How can a binder grip a helical surface that offers mostly methionine and aliphatic side chains, with a few polar groups among them? That is the problem this site on Armadillo repeat-containing protein 6, from Aspidochirotida, poses for an 88-residue minibinder. All structures and outcomes here come from computation, not measurement.

The target, possibly one domain of the protein: MSNQLMMKQIISMTKAIAGNDNVKVAIVSVGGVPLILQALQTHIRVAQVGEAGCSALAAISLRNPKNANAIMSCGAAEIIVQVMSVHPQKPGVQKAACMAVRNLVARSREYCQCFIEAGAETLIRQAMPLPDCSDLAKAALRDLECQVELKELWKGEKNPLTIP

The starting binder: MDPYPLLIIVLEIASKHGKFKEPTQLFIKLVKTADNSDDDDELEEFIDELEDLFEESNFFDFDDDDGFFAELIGIFREILRDLKEERR

Co-folded model of the target and the binder:
Amino acid sequence: MSNQLMMKQIISMTKAIAGNDNVKVAIVSVGGVPLILQALQTHIRVAQVGEAGCSALAAISLRNPKNANAIMSCGAAEIIVQVMSVHPQKPGVQKAACMAVRNLVARSREYCQCFIEAGAETLIRQAMPLPDCSDLAKAALRDLECQVELKELWKGEKNPLTIP
Amino acid sequence: MDPYPLLIIVLEIASKHGKFKEPTQLFIKLVKTADNSDDDDELEEFIDELEDLFEESNFFDFDDDDGFFAELIGIFREILRDLKEERR
Repeated sequence: MSNQLMMKQIISMTKAIAGNDNVKVAIVSVGGVPLILQALQTHIRVAQVGEAGCSALAAISLRNPKNANAIMSCGAAEIIVQVMSVHPQKPGVQKAACMAVRNLVARSREYCQCFIEAGAETLIRQAMPLPDCSDLAKAALRDLECQVELKELWKGEKNPLTIP
Repeated sequence: MDPYPLLIIVLEIASKHGKFKEPTQLFIKLVKTADNSDDDDELEEFIDELEDLFEESNFFDFDDDDGFFAELIGIFREILRDLKEERR
């Protein structure tokens, strides 16, 4: 069996258990995050590993600022962006990556800049037309404070309270 | 990359916390039992019994969006095959 298949399976299991608050803290405290990131780099060309890894990072960081800090401290922004750049036509990878971006920056403007400097904005915009990616990509751009709000302003701008 | 360090982390944590605690503890016991078995048909029966047990669990369908039990069973089959190859 190839190590990439077993690694995808193990990371998927990691994501599945990370819904429990005690489990996500334990995963970080015993060094699970560096191993997930190493797997993403080692198996960068395997879309299934990329999707599973981004999903696991999203789950581990969800509503947990300490875990988000630990993940970002390991260099996750560059790795997530690299995963996105290698799999531009894989909707599952792009959705998982956008969700990870959202969960990681939820409490920190500093991490927004890390993703912007890694090139996330261009890649998220490229993901937007993929099947079922539009809403999540728009949400990720909004969380990064990119200019998505111009399109949302059209929903209500027809009758603004603006004067002159 | 060597997958076993992450697998050990996942199994240790899952055996102690959360909704997969009992199934994971059972999985670890069954791996140890299979390691002591020399009969290939018996090993395949263990895999089938494990799969049936996980399918009967109320936790199999609960929050199993990523297929935790399916992945666990698949890894179990690969571990058993690797153990058999080491024995010849």

Each candidate carries mutations to the template, the best binder so far.

## Positions 1 and 66

How does predicted affinity change with M1F and D66N? It falls sharply. Phenylalanine keeps several partners of binder Met1 but loses target Leu35 and the backbone hydrogen bond to target Asn3. Binder Asn66 also lets go of target Ala16, so either mutation could be responsible.

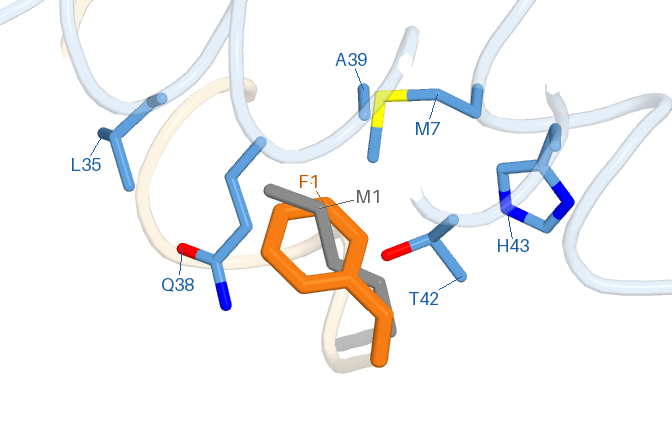
M1F near target Met7, Leu35 and Gln38, with the old side chain gray, the new one orange and target residues blue. Throughout, dashed lines are the polar contacts of just the one model drawn; the text counts only contacts that most of the models share.

## Position 71

Would E71P bind better or worse than the template? Better, by prediction, and it becomes the template. In the binder's fourth helix, proline still rests against target Gln9, Ser12 and Met13 but gives up glutamate's salt bridge to target Lys8. That bridge appears dispensable, though the contacts do not explain the gain.

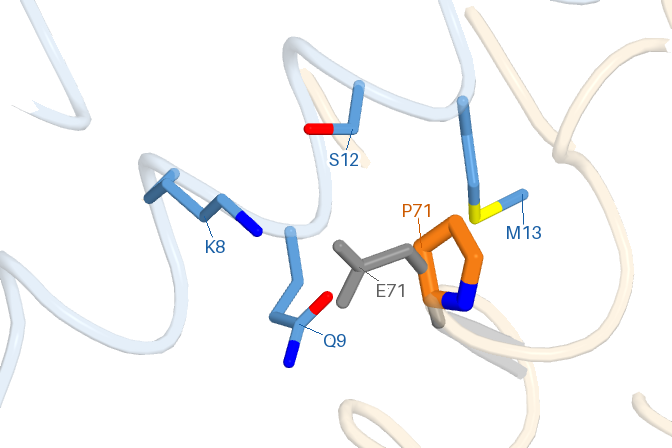
E71P beside target Lys8, Gln9, Ser12 and Met13.

## Positions 2 and 6

What is expected of D2N with L6R? Binding is likely much impaired, and the binder cannot be placed reliably. Binder Asp2 only grazes target Met7, whereas binder Leu6 nestles against target Ile10, Leu35 and Ile36. A charge in that oily patch is a plausible cause, though arginine is not tested alone.

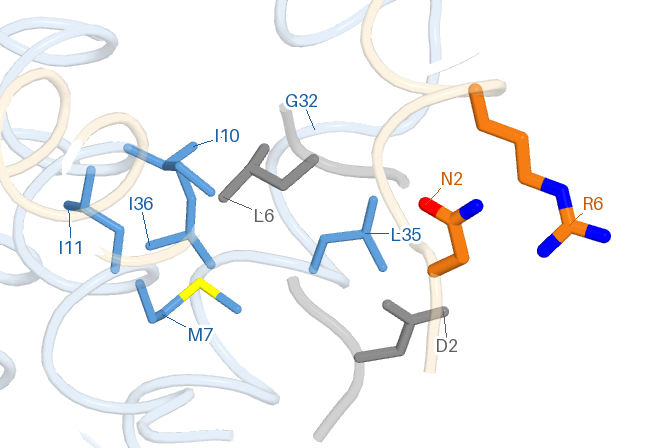
L6R and D2N laid onto the template's pose, near target Met7, Ile10, Leu35 and Ile36.

## Positions 9 and 67

How do I9T and G67L alter the modelled interaction? They diminish it. In the binder's first helix, isoleucine leans on target Val30, which the smaller, more polar threonine hardly reaches. Loop position 67 only brushes target Ser12 and Ala16 with either residue, so lost nonpolar contact may go uncompensated.

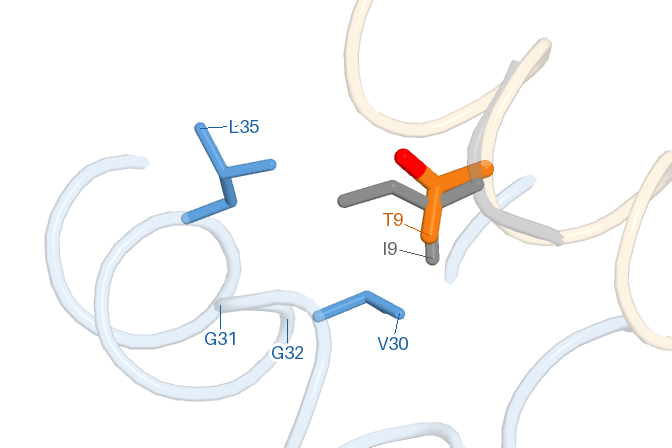
I9T beside target Val30 and Leu35.

## Position 75

Is I75H worth keeping? No, predicted binding declines steeply. Histidine in the binder's fourth helix hydrogen-bonds to target Gln9 but loses isoleucine's contact with target Ile10. The polar bond seems a poor trade for hydrophobic packing.

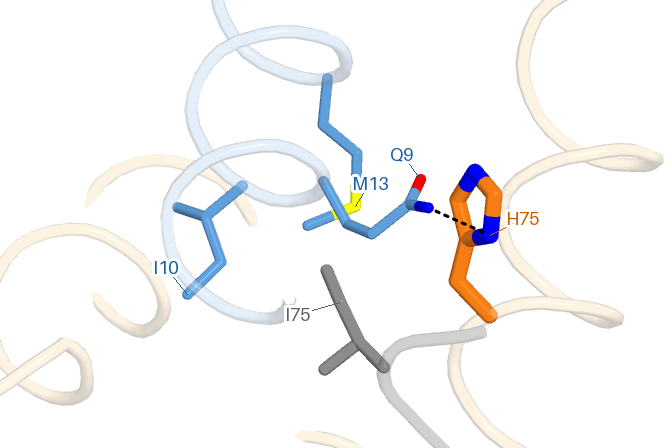
I75H with target Gln9, Ile10 and Met13.

## Positions 38 and 68

What happens to predicted affinity with D38G and F68E? It drops greatly. Binder position 38 has no lasting target contact either way. Binder Phe68 covers target Met13, Ala16 and Ile17, while glutamate merely skims the last two. A carboxylate probably suits this nonpolar patch poorly, although the glycine may also contribute.

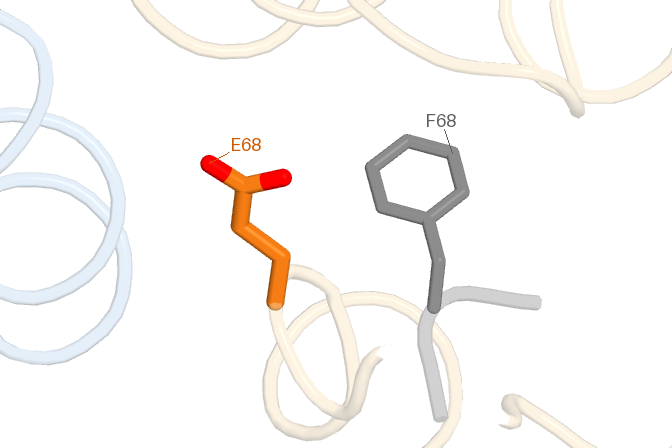
F68E, with the old binder laid onto the new pose and no target residue near enough to draw.

## Position 4

Does Y4H bind better or worse than the template? It is predicted to bind worse. Tyrosine grazes target Met6, and histidine settles on target Met7 instead. Meanwhile binder Met1 loses target Met7, Leu35 and its hydrogen bond to Asn3, suggesting that the cost lies in disturbing the binder's N-terminus.

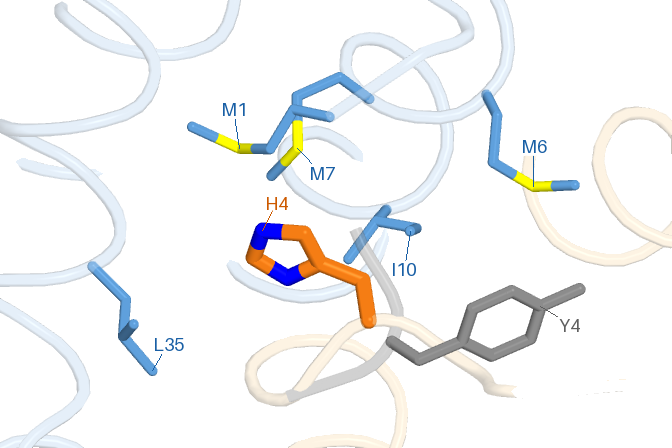
Y4H among target Met6, Met7, Ile10 and Leu35.

## Positions 1 and 20

What outcome is expected from M1S with F20L? Binding is likely far weaker. Of methionine's broad set of partners, the short serine retains only target Thr42. In the binder's second helix, leucine loses phenylalanine's hold on target Ile17. Both losses may matter.

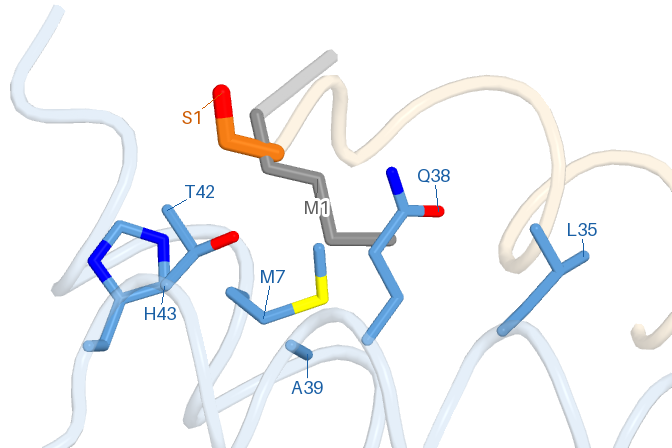
M1S near target Met7, Leu35 and Thr42.

## Positions 14 and 72

What do A14M and L72Q do to the computed interaction? They weaken it severely. Binder Met14 reaches target Met13 as well as alanine's partner, Ile17. Polar binder Gln72 leaves target Met13 for Ala16 and Ile17, and binder Phe20 and Phe68 lose contacts. Crowding, added polarity or both could be responsible.

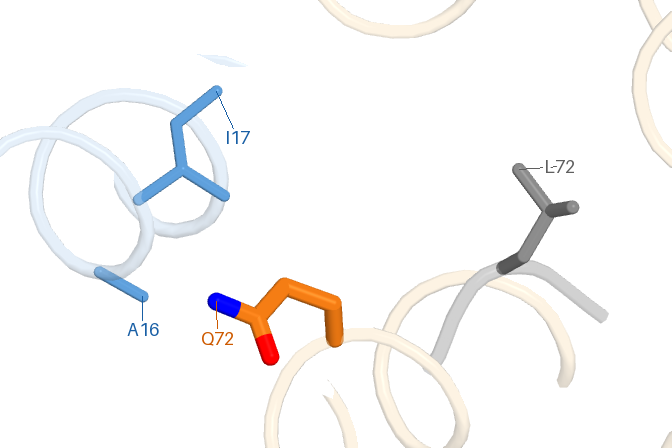
L72Q near target Ala16 and Ile17, with the old binder laid onto the new pose.

## Position 1

Would M1Y be worth adopting? No, predicted binding declines. Tyrosine preserves most of methionine's contacts, including the backbone bond to target Asn3, but exchanges packing against target Leu35 for a hydrogen bond to its backbone. A flexible chain may fit here better than a rigid ring.

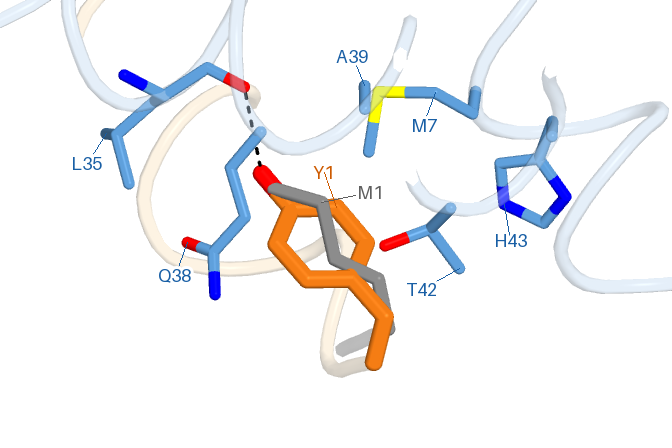
M1Y beside target Met7, Leu35, Gln38 and Thr42.

## Position 7

How does predicted affinity respond to L7A? It holds about steady, and the template stays. Alanine still meets target Ile10, and binder Tyr4 gains contact with target Met6. Leucine's extra bulk seems unnecessary at this point on the first helix.

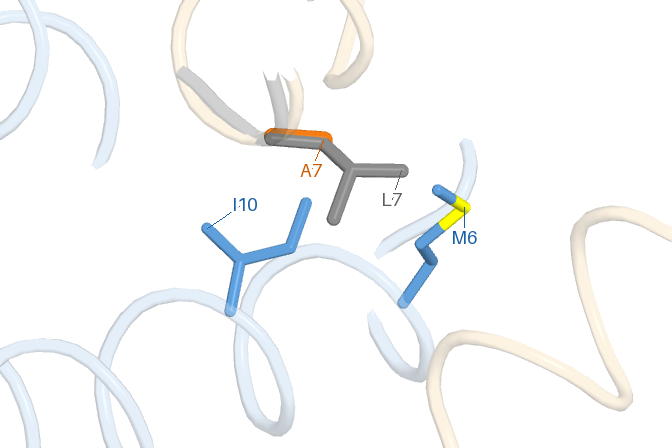
L7A with target Met6 and Ile10.

## Positions 13 and 72

Would I13V with L72M bind better or worse? The prediction is better, so both join E71P in the template. Valine keeps target Val23 and Ala26 but releases Ile27, while methionine, like leucine, lies against target Met13. Binder Tyr4 and His17 gain target Met6 and Asn22, respectively. These conservative changes may let the helices settle more comfortably, but neither can be credited alone.

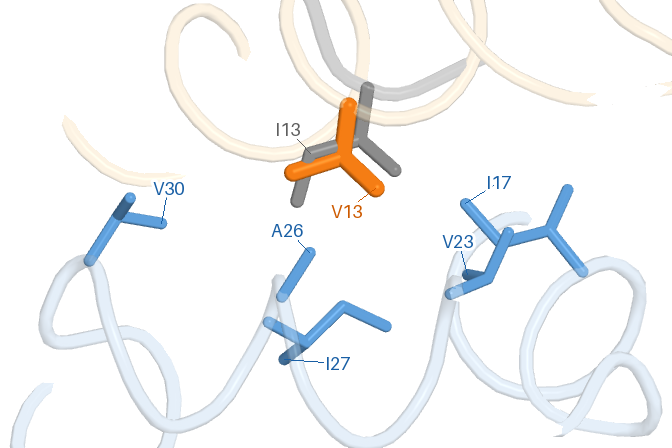
I13V facing target Val23, Ala26 and Ile27.

## Position 75 on the updated template

What is expected of I75H now? Binding is again likely much impaired. Histidine retains target Met13 and bonds to Gln9, yet loses Ile10 as before. The repetition supports a need for aliphatic contact here.

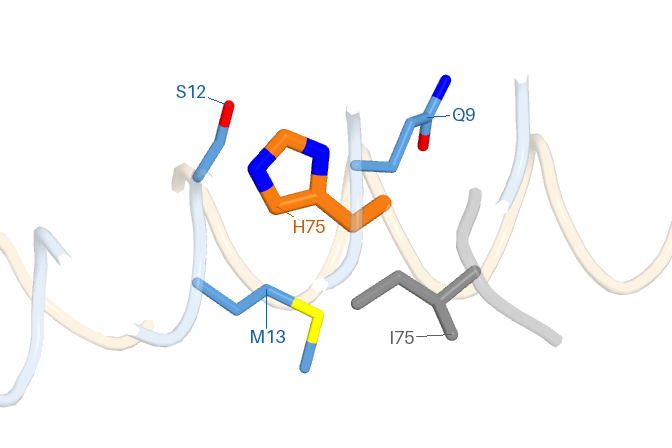
I75H near target Gln9, Ser12 and Met13, with the old binder laid onto the new pose.

## Position 18

How does G18M affect the modelled interaction? It diminishes it greatly. The binder's loop glycine has no stable partner, and methionine reaches target Ile17, Asn20 and Val23. However, binder Ala14 and Phe20 both lose target Ile17. The new chain may displace them, or the loop may need glycine's flexibility.

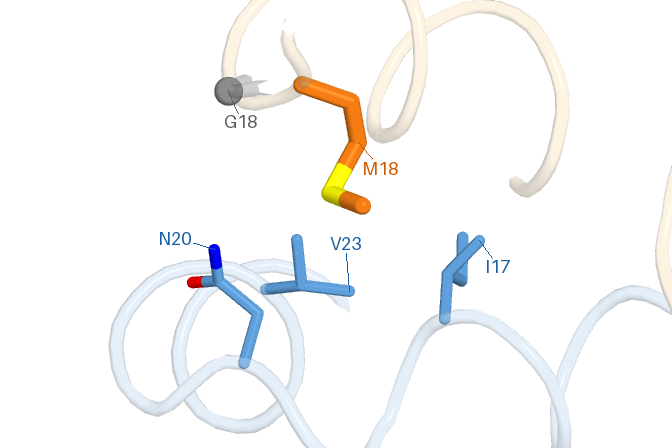
G18M beside target Ile17, Asn20 and Val23.

## Position 20

Is F20L worth keeping on its own? No, predicted binding falls heavily. Leucine fails to hold target Ile17, and binder Ala14 loses it too, although binder Lys19 picks it up. The aromatic ring probably supplies reach and shape that leucine lacks.

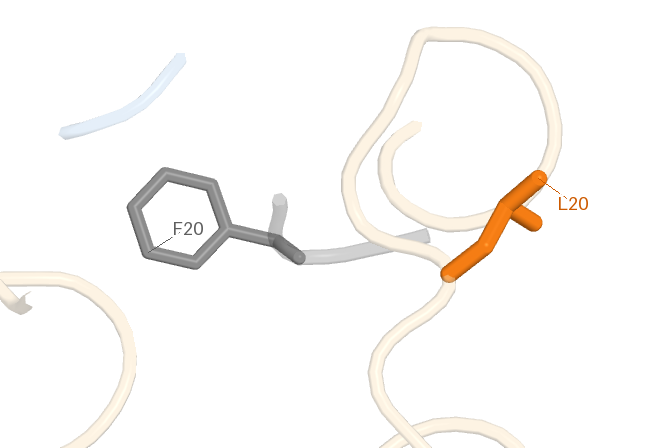
F20L, with the old binder laid onto the new pose and no target residue close enough to show.

## Another residue at 75

Where does I75Y take predicted affinity? Far down. Isoleucine's contacts with target Gln9, Ile10 and Met13 vanish, tyrosine finds no lasting replacement, and the binder shifts. As with histidine, a ring bearing a polar group seems ill suited to this space.

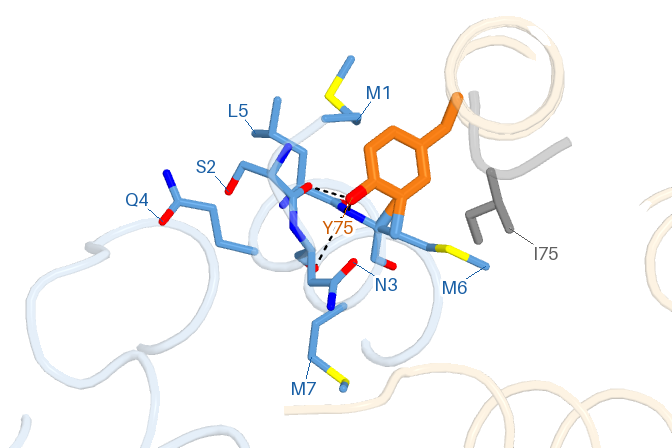
I75Y near target Leu5, Met6 and Met7, with the old binder laid onto the new pose.

## Position 78

Would E78D bind better or worse than the template? Worse, in the model. Glutamate on the binder's fourth helix spans target Leu5 and Met6, whereas aspartate reaches only Met6. Since the charge is unchanged, length may be what matters, along with aspartate's lower helix propensity.

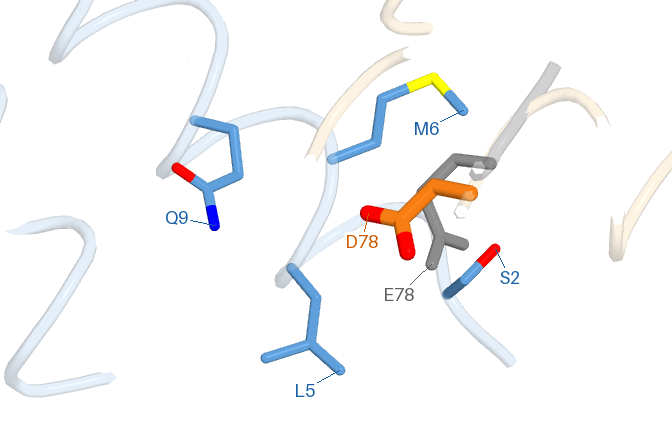
E78D with target Ser2, Leu5, Met6 and Gln9.

## Positions 2 and 17

What is the expected result of D2L with H17N? Binding is likely impaired. Binder Asn17 keeps target Val23 but loses Asn22. Leucine gives up aspartate's faint contact with target Met7, and neighbouring binder Met1 loses target Met7, Leu35 and its bond to Asn3. Either mutation could account for the decline.

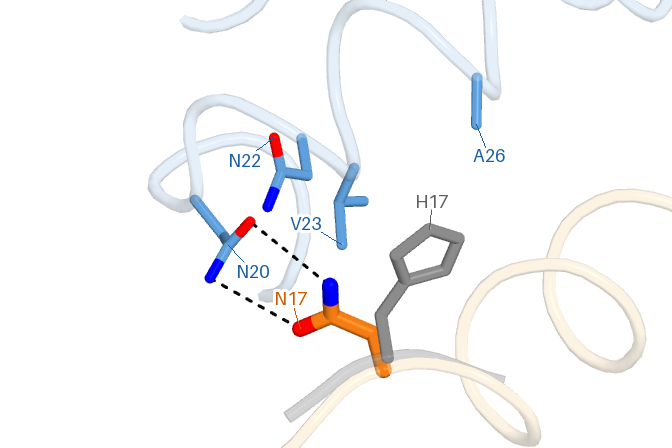
H17N near target Asn20, Asn22, Val23 and Ala26.

## What does this target want?

The best design overall carries I13V, E71P and L72M. It is predicted to bind better than the start, with a confidently modelled interface.

Its sequence: MDPYPLLIIVLEVASKHGKFKEPTQLFIKLVKTADNSDDDDELEEFIDELEDLFEESNFFDFDDDDGFFAPMIGIFREILRDLKEERR

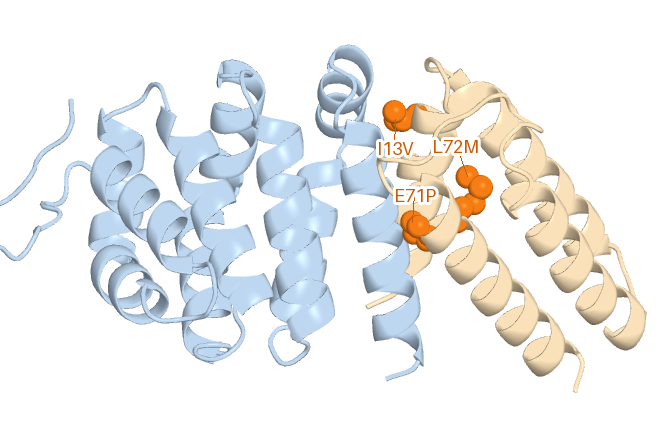
The final complex, with the target pale blue, the binder pale orange and the side chains changed by I13V, E71P and L72M as orange spheres.

The predictions favor a closely fitted, mostly hydrophobic face built on the binder's first and fourth helices. At one end, they favor flexible binder Met1 against target Met7 and Leu35, and nonpolar binder Leu6 against target Ile10, Leu35 and Ile36. Aliphatic binder Ile9 and Val13 extend the face over target Val30, Ala26 and Val23.

Around target Met13 and Ile17, they favor aromatic binder Phe20 and Phe68, nonpolar Met72, and small Ala14 and Gly18. Along the fourth helix, they prefer proline to glutamate at 71, isoleucine to either ring tried at 75, and glutamate to aspartate at 78. Single mutations support the preferences at binder positions 1, 18, 20, 71, 75 and 78, favor tyrosine over histidine at 4, and show that 7 tolerates alanine. The other preferences are inferred from paired mutations.

The predictions argue against putting charged or polar groups into the oily patches, shortening binder Phe20 or Glu78, and gaining a new contact at the expense of a neighbour's packing.